The target was the small ribosomal subunit protein bS6 from Enterobacterales.

Target sequence: MNHYEIVLMIHPDRSDEVGRIISCLKRNVMNANGKVHRLEDWGRRQLAYPISKMHKAHYILMNLEVPKGSIQSIENDLRSDDNIFRKIILRTKRPFSERSPMIKFQDEASSKERT

Starting minibinder sequence: PSELSKKYKERFKKLKEENPKYKELIDYWEKKFFDEDGEISVYDLNGEPADEYVKFIIDILKNQ

A model of the two together, with the target as the first chain:
Amino acid sequence: MNHYEIVLMIHPDRSDEVGRIISCLKRNVMNANGKVHRLEDWGRRQLAYPISKMHKAHYILMNLEVPKGSIQSIENDLRSDDNIFRKIILRTKRPFSERSPMIKFQDEASSKERT
Amino acid sequence: PSELSKKYKERFKKLKEENPKYKELIDYWEKKFFDEDGEISVYDLNGEPADEYVKFIIDILKNQ
Repeated sequence: MNHYEIVLMIHPDRSDEVGRIISCLKRNVMNANGKVHRLEDWGRRQLAYPISKMHKAHYILMNLEVPKGSIQSIENDLRSDDNIFRKIILRTKRPFSERSPMIKFQDEASSKERT
Repeated sequence: PSELSKKYKERFKKLKEENPKYKELIDYWEKKFFDEDGEISVYDLNGEPADEYVKFIIDILKNQ
């Protein structure tokens, strides 16, 4: 079993596809007898500079555990999805399941702005 | 710790200095990037240190 972290940058006009993309990823992990340790929806965010002519992206974070060699099949499926214009896939030495500070930071900022 | 690990530790230090509002967030990503011995523990699928991870953090911070 190897541990991976995936960050997806999904076309901002295709936020309606996020649910399907997540469901497909979860299914691929389960079919490989793996486990999803963390999944976060970071929502639409501005880019510092255009990437593939995009100025925003819908960000998804996922931490998964799959057998050695299964990650290539998952990467291939992600690469074939035209709604994903950039992806980051990293191998890590340990699982990460704690809420990232990105989602926690966003929640705190929203709460403080409400009066 | 290796010279490569020291290089990336310095990148995280500069990132925190340039973005003090986000120091806690950068500390979190730095803790993921290094193991208990201070060596790089996150790699891309080619087996290279995950430089894109650092760039990704920078991109998010610049888009606030």

All the structures and binding effects that follow came from computation, not from measurement.

## Round 1: W29M

The predicted outcome of W29M was no real change in binding to the target. In the binder's second helix, W29 had rested against target W42, whereas methionine found no steady partner. Binder I57 picked up contact with W42, which may have made up for the missing ring. The starting design remained the parent, the best design so far and the basis for the next swap.

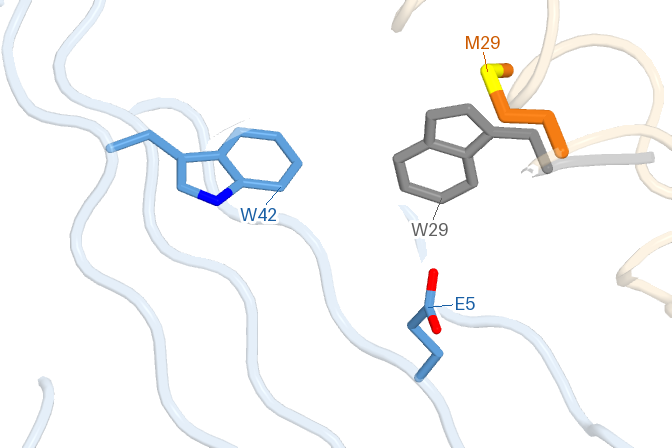
W29M is shown near target E5 and W42, with the old side chain gray, the new one orange and target residues blue. Each close-up shows one of several predicted models, with close polar atoms joined by dashes; some don't hold up in repeat predictions, and the text doesn't count them.

## Round 2: Y22N+D59N

Engineered into the parent, Y22N+D59N was predicted to leave binding about the same. Loop position 22 lost its contact with target F105. In the third helix, D59 had simply leaned on target Y49, while N59 reached L47 too and hydrogen-bonded to the backbone of A48 and Y49. Binder N63, though, lost a hydrogen bond to A48. Gains and losses may have cancelled, and the parent stayed.

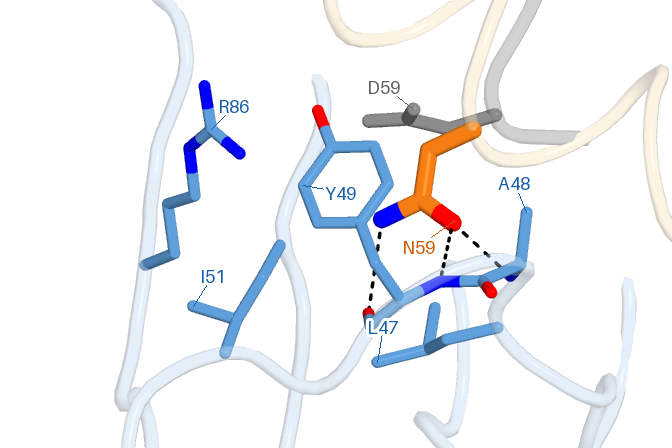
D59N is shown beside target L47, A48, Y49, I51 and R86.

## Round 3: Y53A+D59M+Q64W

For the Y53A+D59M+Q64W variant, the computed result was a gain in binding over the parent. The binder's terminal Q64 had had no steady contact, but tryptophan settled among target W42, R45, Y59, M102 and F105, with a backbone hydrogen bond to R45. M59 traded target Y49 for M9, I51 and R86, and A53 still touched L90 as tyrosine had.

A broad ring suits such an aromatic, largely nonpolar patch, although the credit could not be divided among the swaps. All three were carried forward.

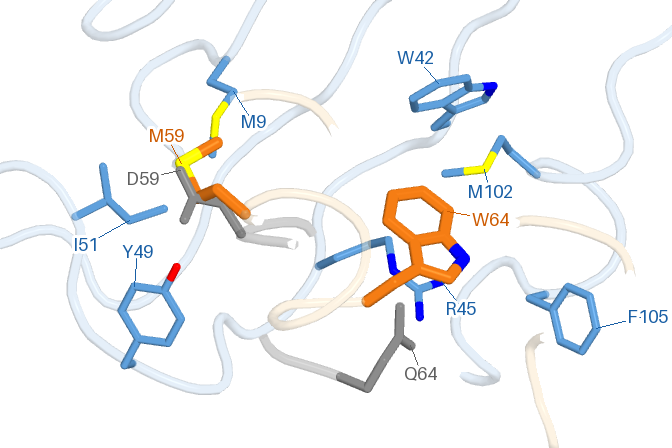
Q64W and D59M are shown with target M9, W42, R45, Y49, I51, M102 and F105, with the old binder laid onto the new pose.

## Round 4: E24V+F33M

E24V+F33M appeared, in the prediction, to improve binding greatly. Both positions lay in the second helix. E24 had formed a salt bridge with target K104, and valine instead lay against F105. M33 grazed target L90, where phenylalanine had made no steady contact.

Nonpolar contact may have been worth more here than the charge pair, but such modest changes hardly explained so large a gain. The variant became the parent.

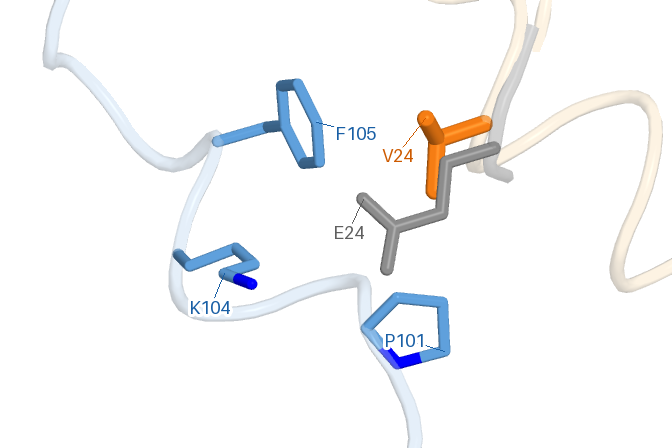
E24V is shown near target P101, K104 and F105.

## Round 5: F56Y+N63D

The modelled outcome of F56Y+N63D was a large loss of binding. In the third helix, F56 had nestled among target V7, M9, R86, K87 and I88. Tyrosine kept V7 and I88 and shifted toward L90. N63 had hydrogen-bonded to the backbone of target A48 and Y49, and aspartate kept the A48 link but lost Y49, bonding to target Y59 instead.

Aspartate lacks asparagine's side-chain hydrogen-bond donor, and both swaps added polarity that could be costly to bury. Neither was kept.

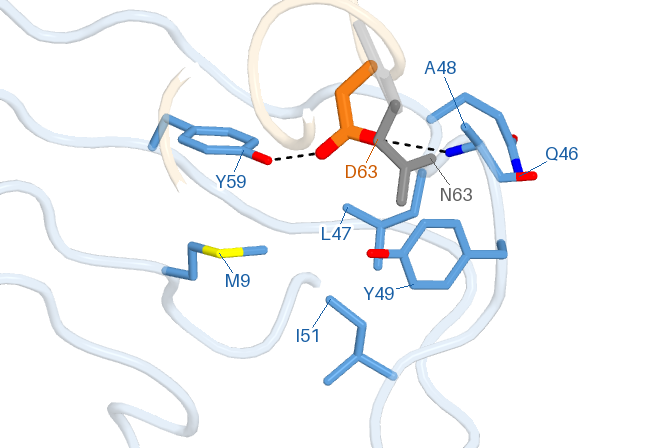
N63D is shown with target Q46, L47, A48, Y49 and Y59.

## Round 6: N63G

Placed in the parent, N63G was predicted to loosen binding. Asparagine had fitted along target L47, A48 and Y49 and hydrogen-bonded to that loop's backbone, whereas glycine only brushed Q46, L47 and A48. As a lone swap, this suggested that the amide was useful for gripping exposed backbone, though glycine may also have weakened the helix end. N63 stayed.

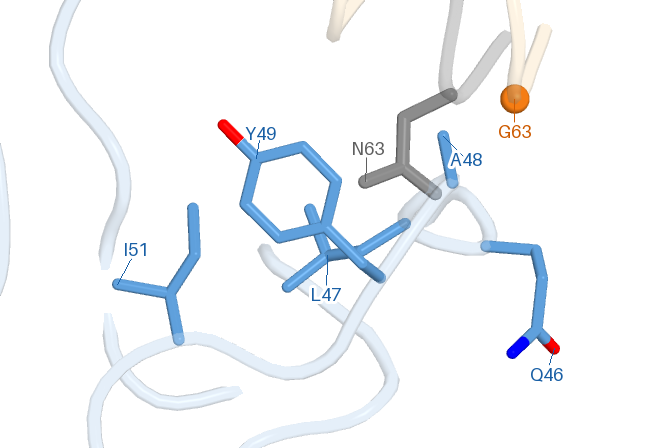
N63G is shown beside target Q46, L47, A48, Y49 and I51.

## Round 7: E3P+A53G

When binding was modelled for E3P+A53G, the result was a gain over the parent. Position 3, in the first helix, had no steady target contact before or after. In the third helix, A53 had rested on target L90, and glycine only skimmed I88 and L90, while binder I60 gained contact with target V7.

Removing the methyl group might have let the helix settle differently, but the proline's share was unknown. Both swaps were carried forward.

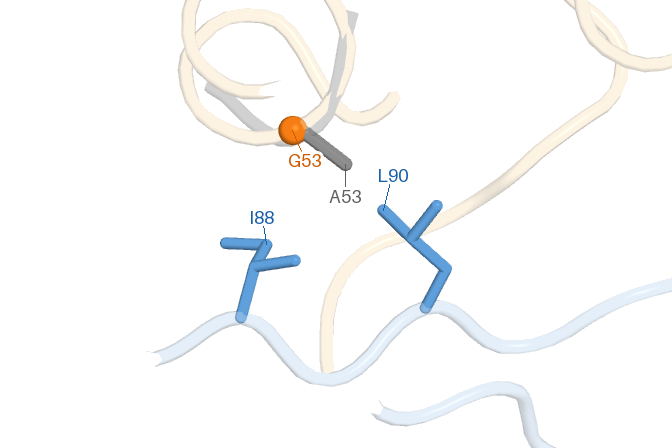
A53G is shown next to target I88 and L90.

## Round 8: E10K

E10K appeared to improve predicted binding. Neither glutamate nor lysine at this first-helix position made steady contact with the target, so the contacts did not explain the gain. Reversing a charge can alter a binder's internal interactions or its long-range electrostatics, but either explanation was a guess. K10 joined the parent.

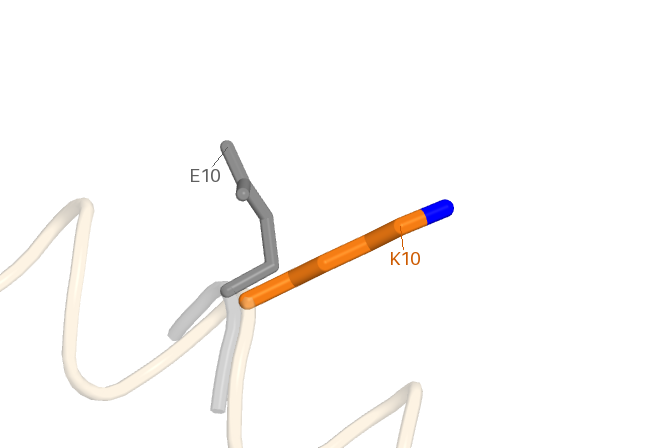
E10K is shown with no target residue close enough to be drawn.

## Round 9: Y22G+M59S

The computed outcome of Y22G+M59S was a large loss of binding. In the parent, Y22 had lain against target F105 and M59 against target I51. The variant could not be placed reliably on the target, so its contacts were unknown. Stripping away both bulky side chains plausibly removed too much nonpolar surface, and the parent was unchanged.

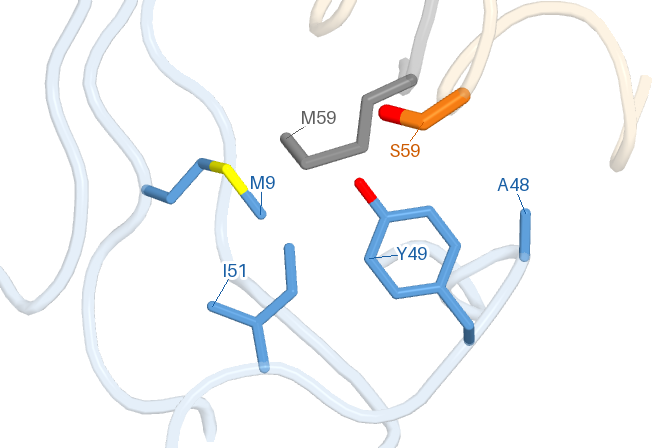
M59S is shown with target M9, A48, Y49 and I51.

## Round 10: F56Y+K62E

Introduced into the parent, F56Y+K62E was expected to weaken binding. Y56 hydrogen-bonded to target R86 and kept I88, but gave up phenylalanine's contacts with V7, M9 and K87. In the same helix, K62 had only grazed target A48 and Y49, while glutamate met Y49 and hydrogen-bonded to it.

The new hydrogen bonds apparently did not repay the lost nonpolar contact. Tyrosine at 56 had again accompanied a loss, though never on its own. Both swaps were dropped.

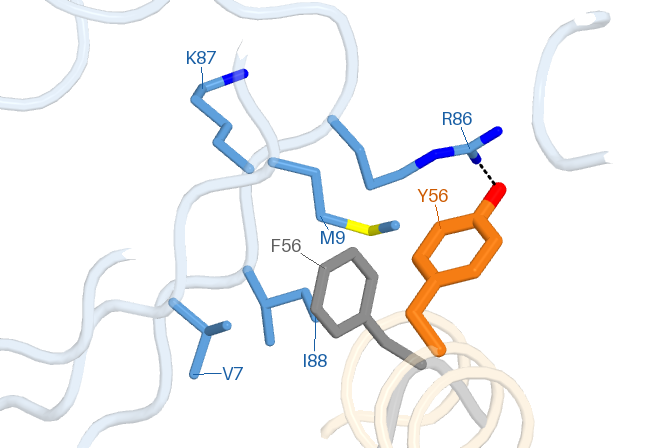
F56Y is shown among target V7, M9, R86, K87 and I88.

## Round 11: W29F+N63A+W64Q

For W29F+N63A+W64Q, the prediction was a large loss of binding relative to the parent. W29 had by now been touching target E5, W42 and M102, and the smaller phenylalanine reached only W42. A63 stayed against target L47 and A48 without asparagine's hydrogen bonds. Q64 hydrogen-bonded to target R45 and touched M102, but left W42 and Y59.

The interface had thinned at each site, so no single swap could be blamed. The parent stood.

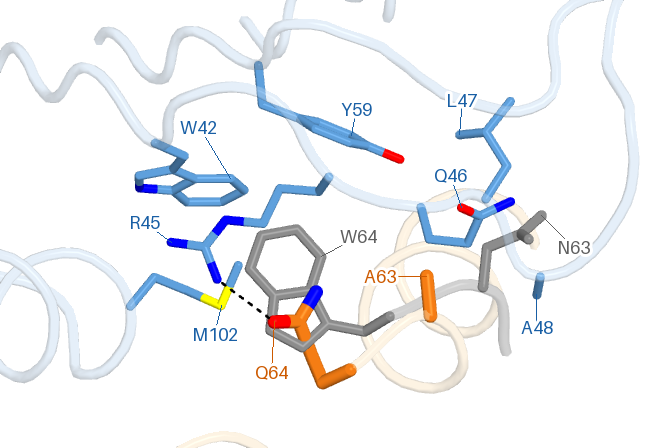
N63A and W64Q are shown with target W42, R45, L47, A48, Y59 and M102.

## Round 12: K62R

K62R appeared to have no real effect on predicted binding. Arginine lay more fully against target Y49 than lysine had, while binder L45 lost contact with target I89. The swap conserved both charge and a long side chain at a lightly engaged position, which probably explained the tolerance. The parent kept K62.

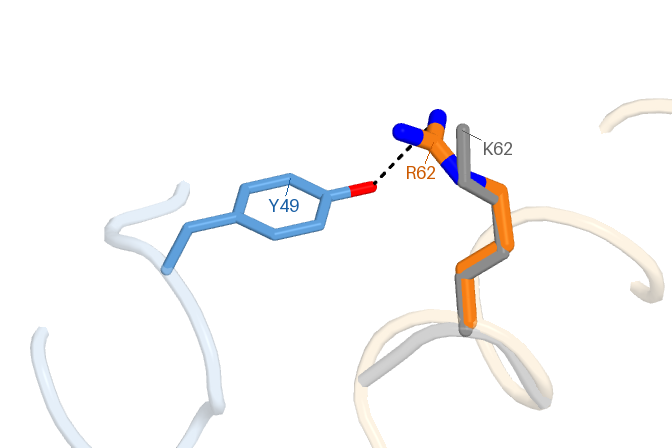
K62R is shown beside target Y49.

## Round 13: L25F+A50D

The predicted outcome of L25F+A50D was a large loss of binding. In the second helix, L25 had fitted among target P101, M102 and F105, but phenylalanine retained only M102. Loop residue A50 had skirted target L90, and aspartate pressed against it.

A rigid ring may have fitted worse than branched leucine, and a carboxylate is a poor partner for a nonpolar side chain. Either could have done the damage, and neither was kept.

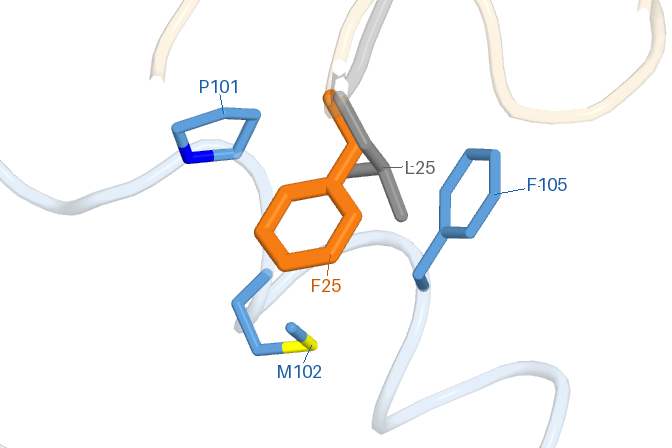
L25F is shown with target P101, M102 and F105.

## Round 14: S41F+A50S

Built into the parent, S41F+A50S was predicted to loosen binding. Both swaps fell in the loop between the second and third helices. F41 leaned on target K93, which serine had only brushed, and S50 remained as marginal to target L90 as alanine had been. Binder K32 lost some contact with target E5. These small changes offered no clear explanation, and the parent stayed.

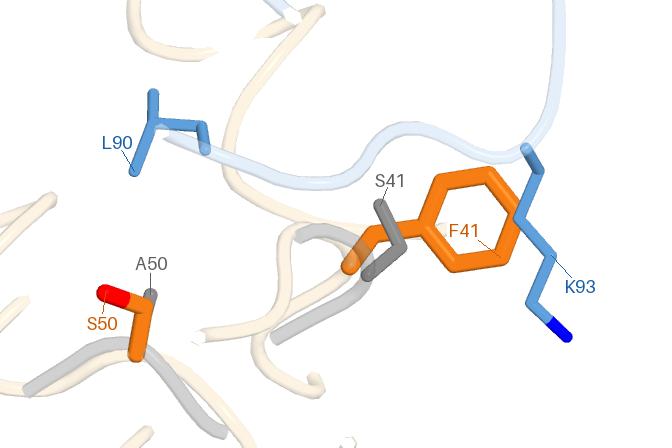
S41F and A50S are shown near target L90 and K93.

## Round 15: F56A

With F56A, the modelled result was a large loss of binding relative to the parent. Phenylalanine had spanned target V7, M9, R86, K87 and I88, while alanine reached only I88. Binder I60 also came away from target V7.

This lone swap singled out F56 as an anchor. Its ring presumably covered a patch of the target's sheet that a methyl group left bare, and it was retained.

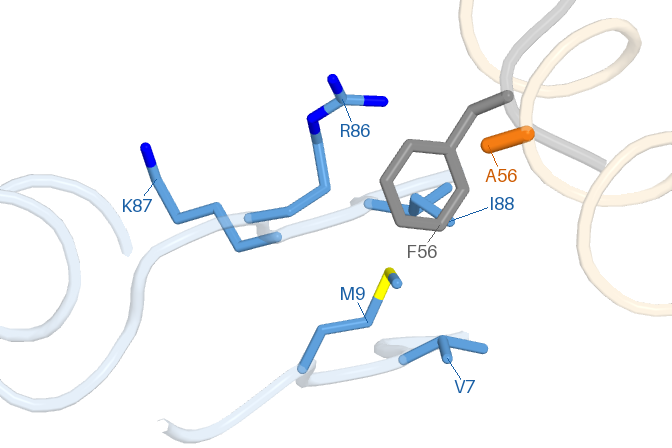
F56A is shown among target V7, M9, R86, K87 and I88.

## Round 16: Y22V+L25F+A50F

Y22V+L25F+A50F appeared to impair predicted binding severely. V22 lost tyrosine's contact with target F105, and F25 held M102 and F105 but not P101. F50 reached target I88 and L90, well beyond alanine's light touch, yet binder F56 lost target K87, I60 lost V7, and N63 lost a hydrogen bond to A48.

The added bulk may have nudged the third helix out of place, though the swaps could not be separated. None was carried forward.

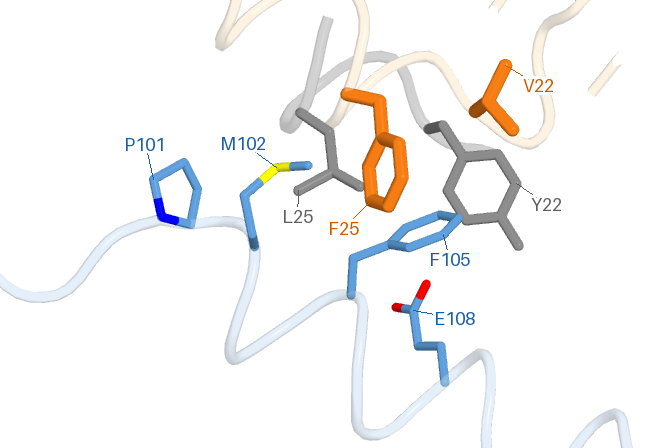
L25F and Y22V are shown with target P101, M102, F105 and E108.

## Round 17: F56I+N63K+W64Q

The computed outcome of F56I+N63K+W64Q was a large loss of binding. No trustworthy bound arrangement emerged, so the new contacts could not be read. The swaps had removed the ring on the target's sheet, the amide beside target A48 and Y49, and the tryptophan beside target W42. Losing these together was probably too much, and the parent remained.

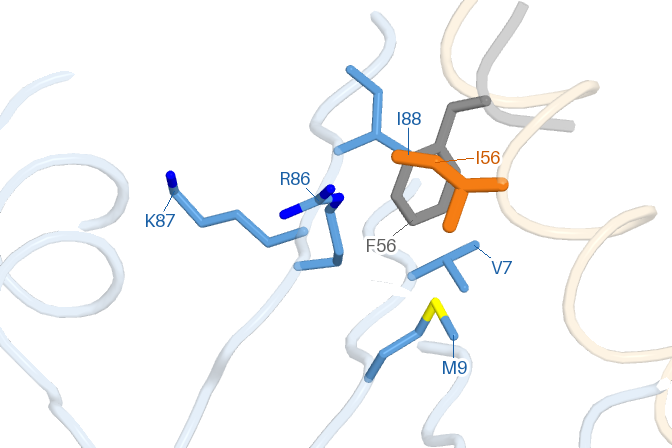
F56I is shown with target V7, M9, R86, K87 and I88, with the variant laid onto the earlier design's pose.

## Round 18: M59N+W64Q

Engineered into the parent, M59N+W64Q was predicted to weaken binding sharply. N59 left target I51 for A48 and Y49, hydrogen-bonding to the A48 backbone. Q64 merely grazed target R45, where tryptophan had also engaged W42, Y59 and M102.

Asparagine at 59 had been tolerated in round 2, although there it replaced aspartate. Every return to Q64 had accompanied a large loss, which implicated the tryptophan without isolating it. The parent was kept.

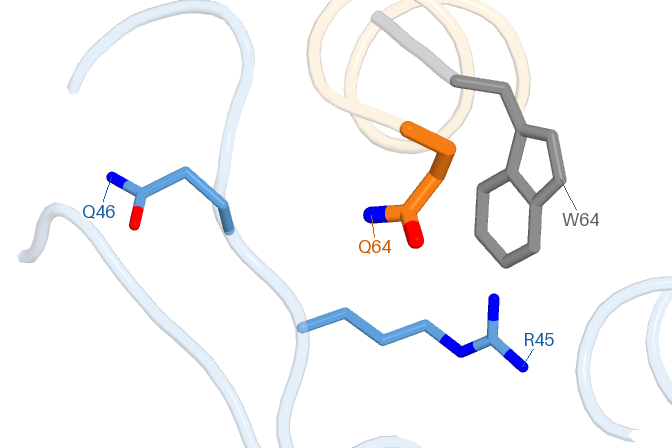
W64Q is shown near target R45 and Q46, with the old binder laid onto the new pose.

## The final design

The best design overall was the parent formed in round 8, carrying E3P+E10K+E24V+F33M+A53G+D59M+Q64W. It had a confidently modelled interface and was predicted to bind far better than the start.

Final sequence: PSPLSKKYKKRFKKLKEENPKYKVLIDYWEKKMFDEDGEISVYDLNGEPADEGVKFIIMILKNW

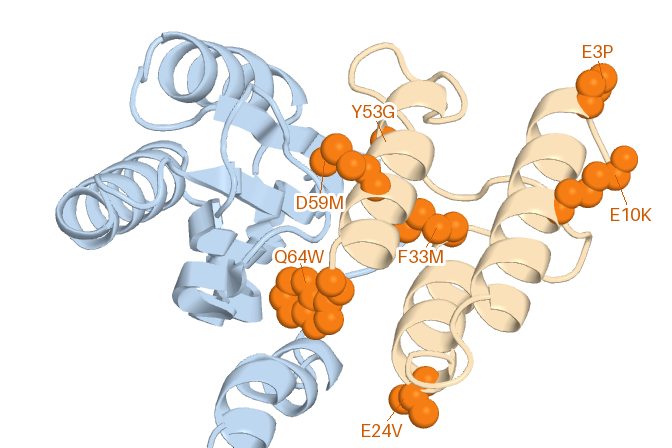
The whole final complex is shown with the target pale blue, the binder pale orange and side chains that differ from the start as orange spheres.

The predictions favored a binder that covered the target's nonpolar patches while gripping an exposed loop. Single swaps supported phenylalanine at binder position 56, over target V7, M9 and I88, and asparagine at 63, against the backbone of target A48 and Y49. Combined swaps pointed to tryptophan at 64 beside target W42 and Y59, methionine at 59 against target I51, and leucine at 25 among target P101, M102 and F105. Binder position 53 could be very small, and 62 accepted either lysine or arginine.

Other binder contacts were never varied: Y28 with target R38, the K32 salt bridge to target E5, the Y43 backbone bond to target R91, and L45 against target Y4, I71 and I89.

The predictions argued against shrinking F56 or removing the N63 amide. Less directly, they disfavored tyrosine at 56, glutamine at 64, phenylalanine at 25 and anything larger than alanine at 50. Extra hydrogen bonds did not rescue variants that gave up well-fitted nonpolar contact.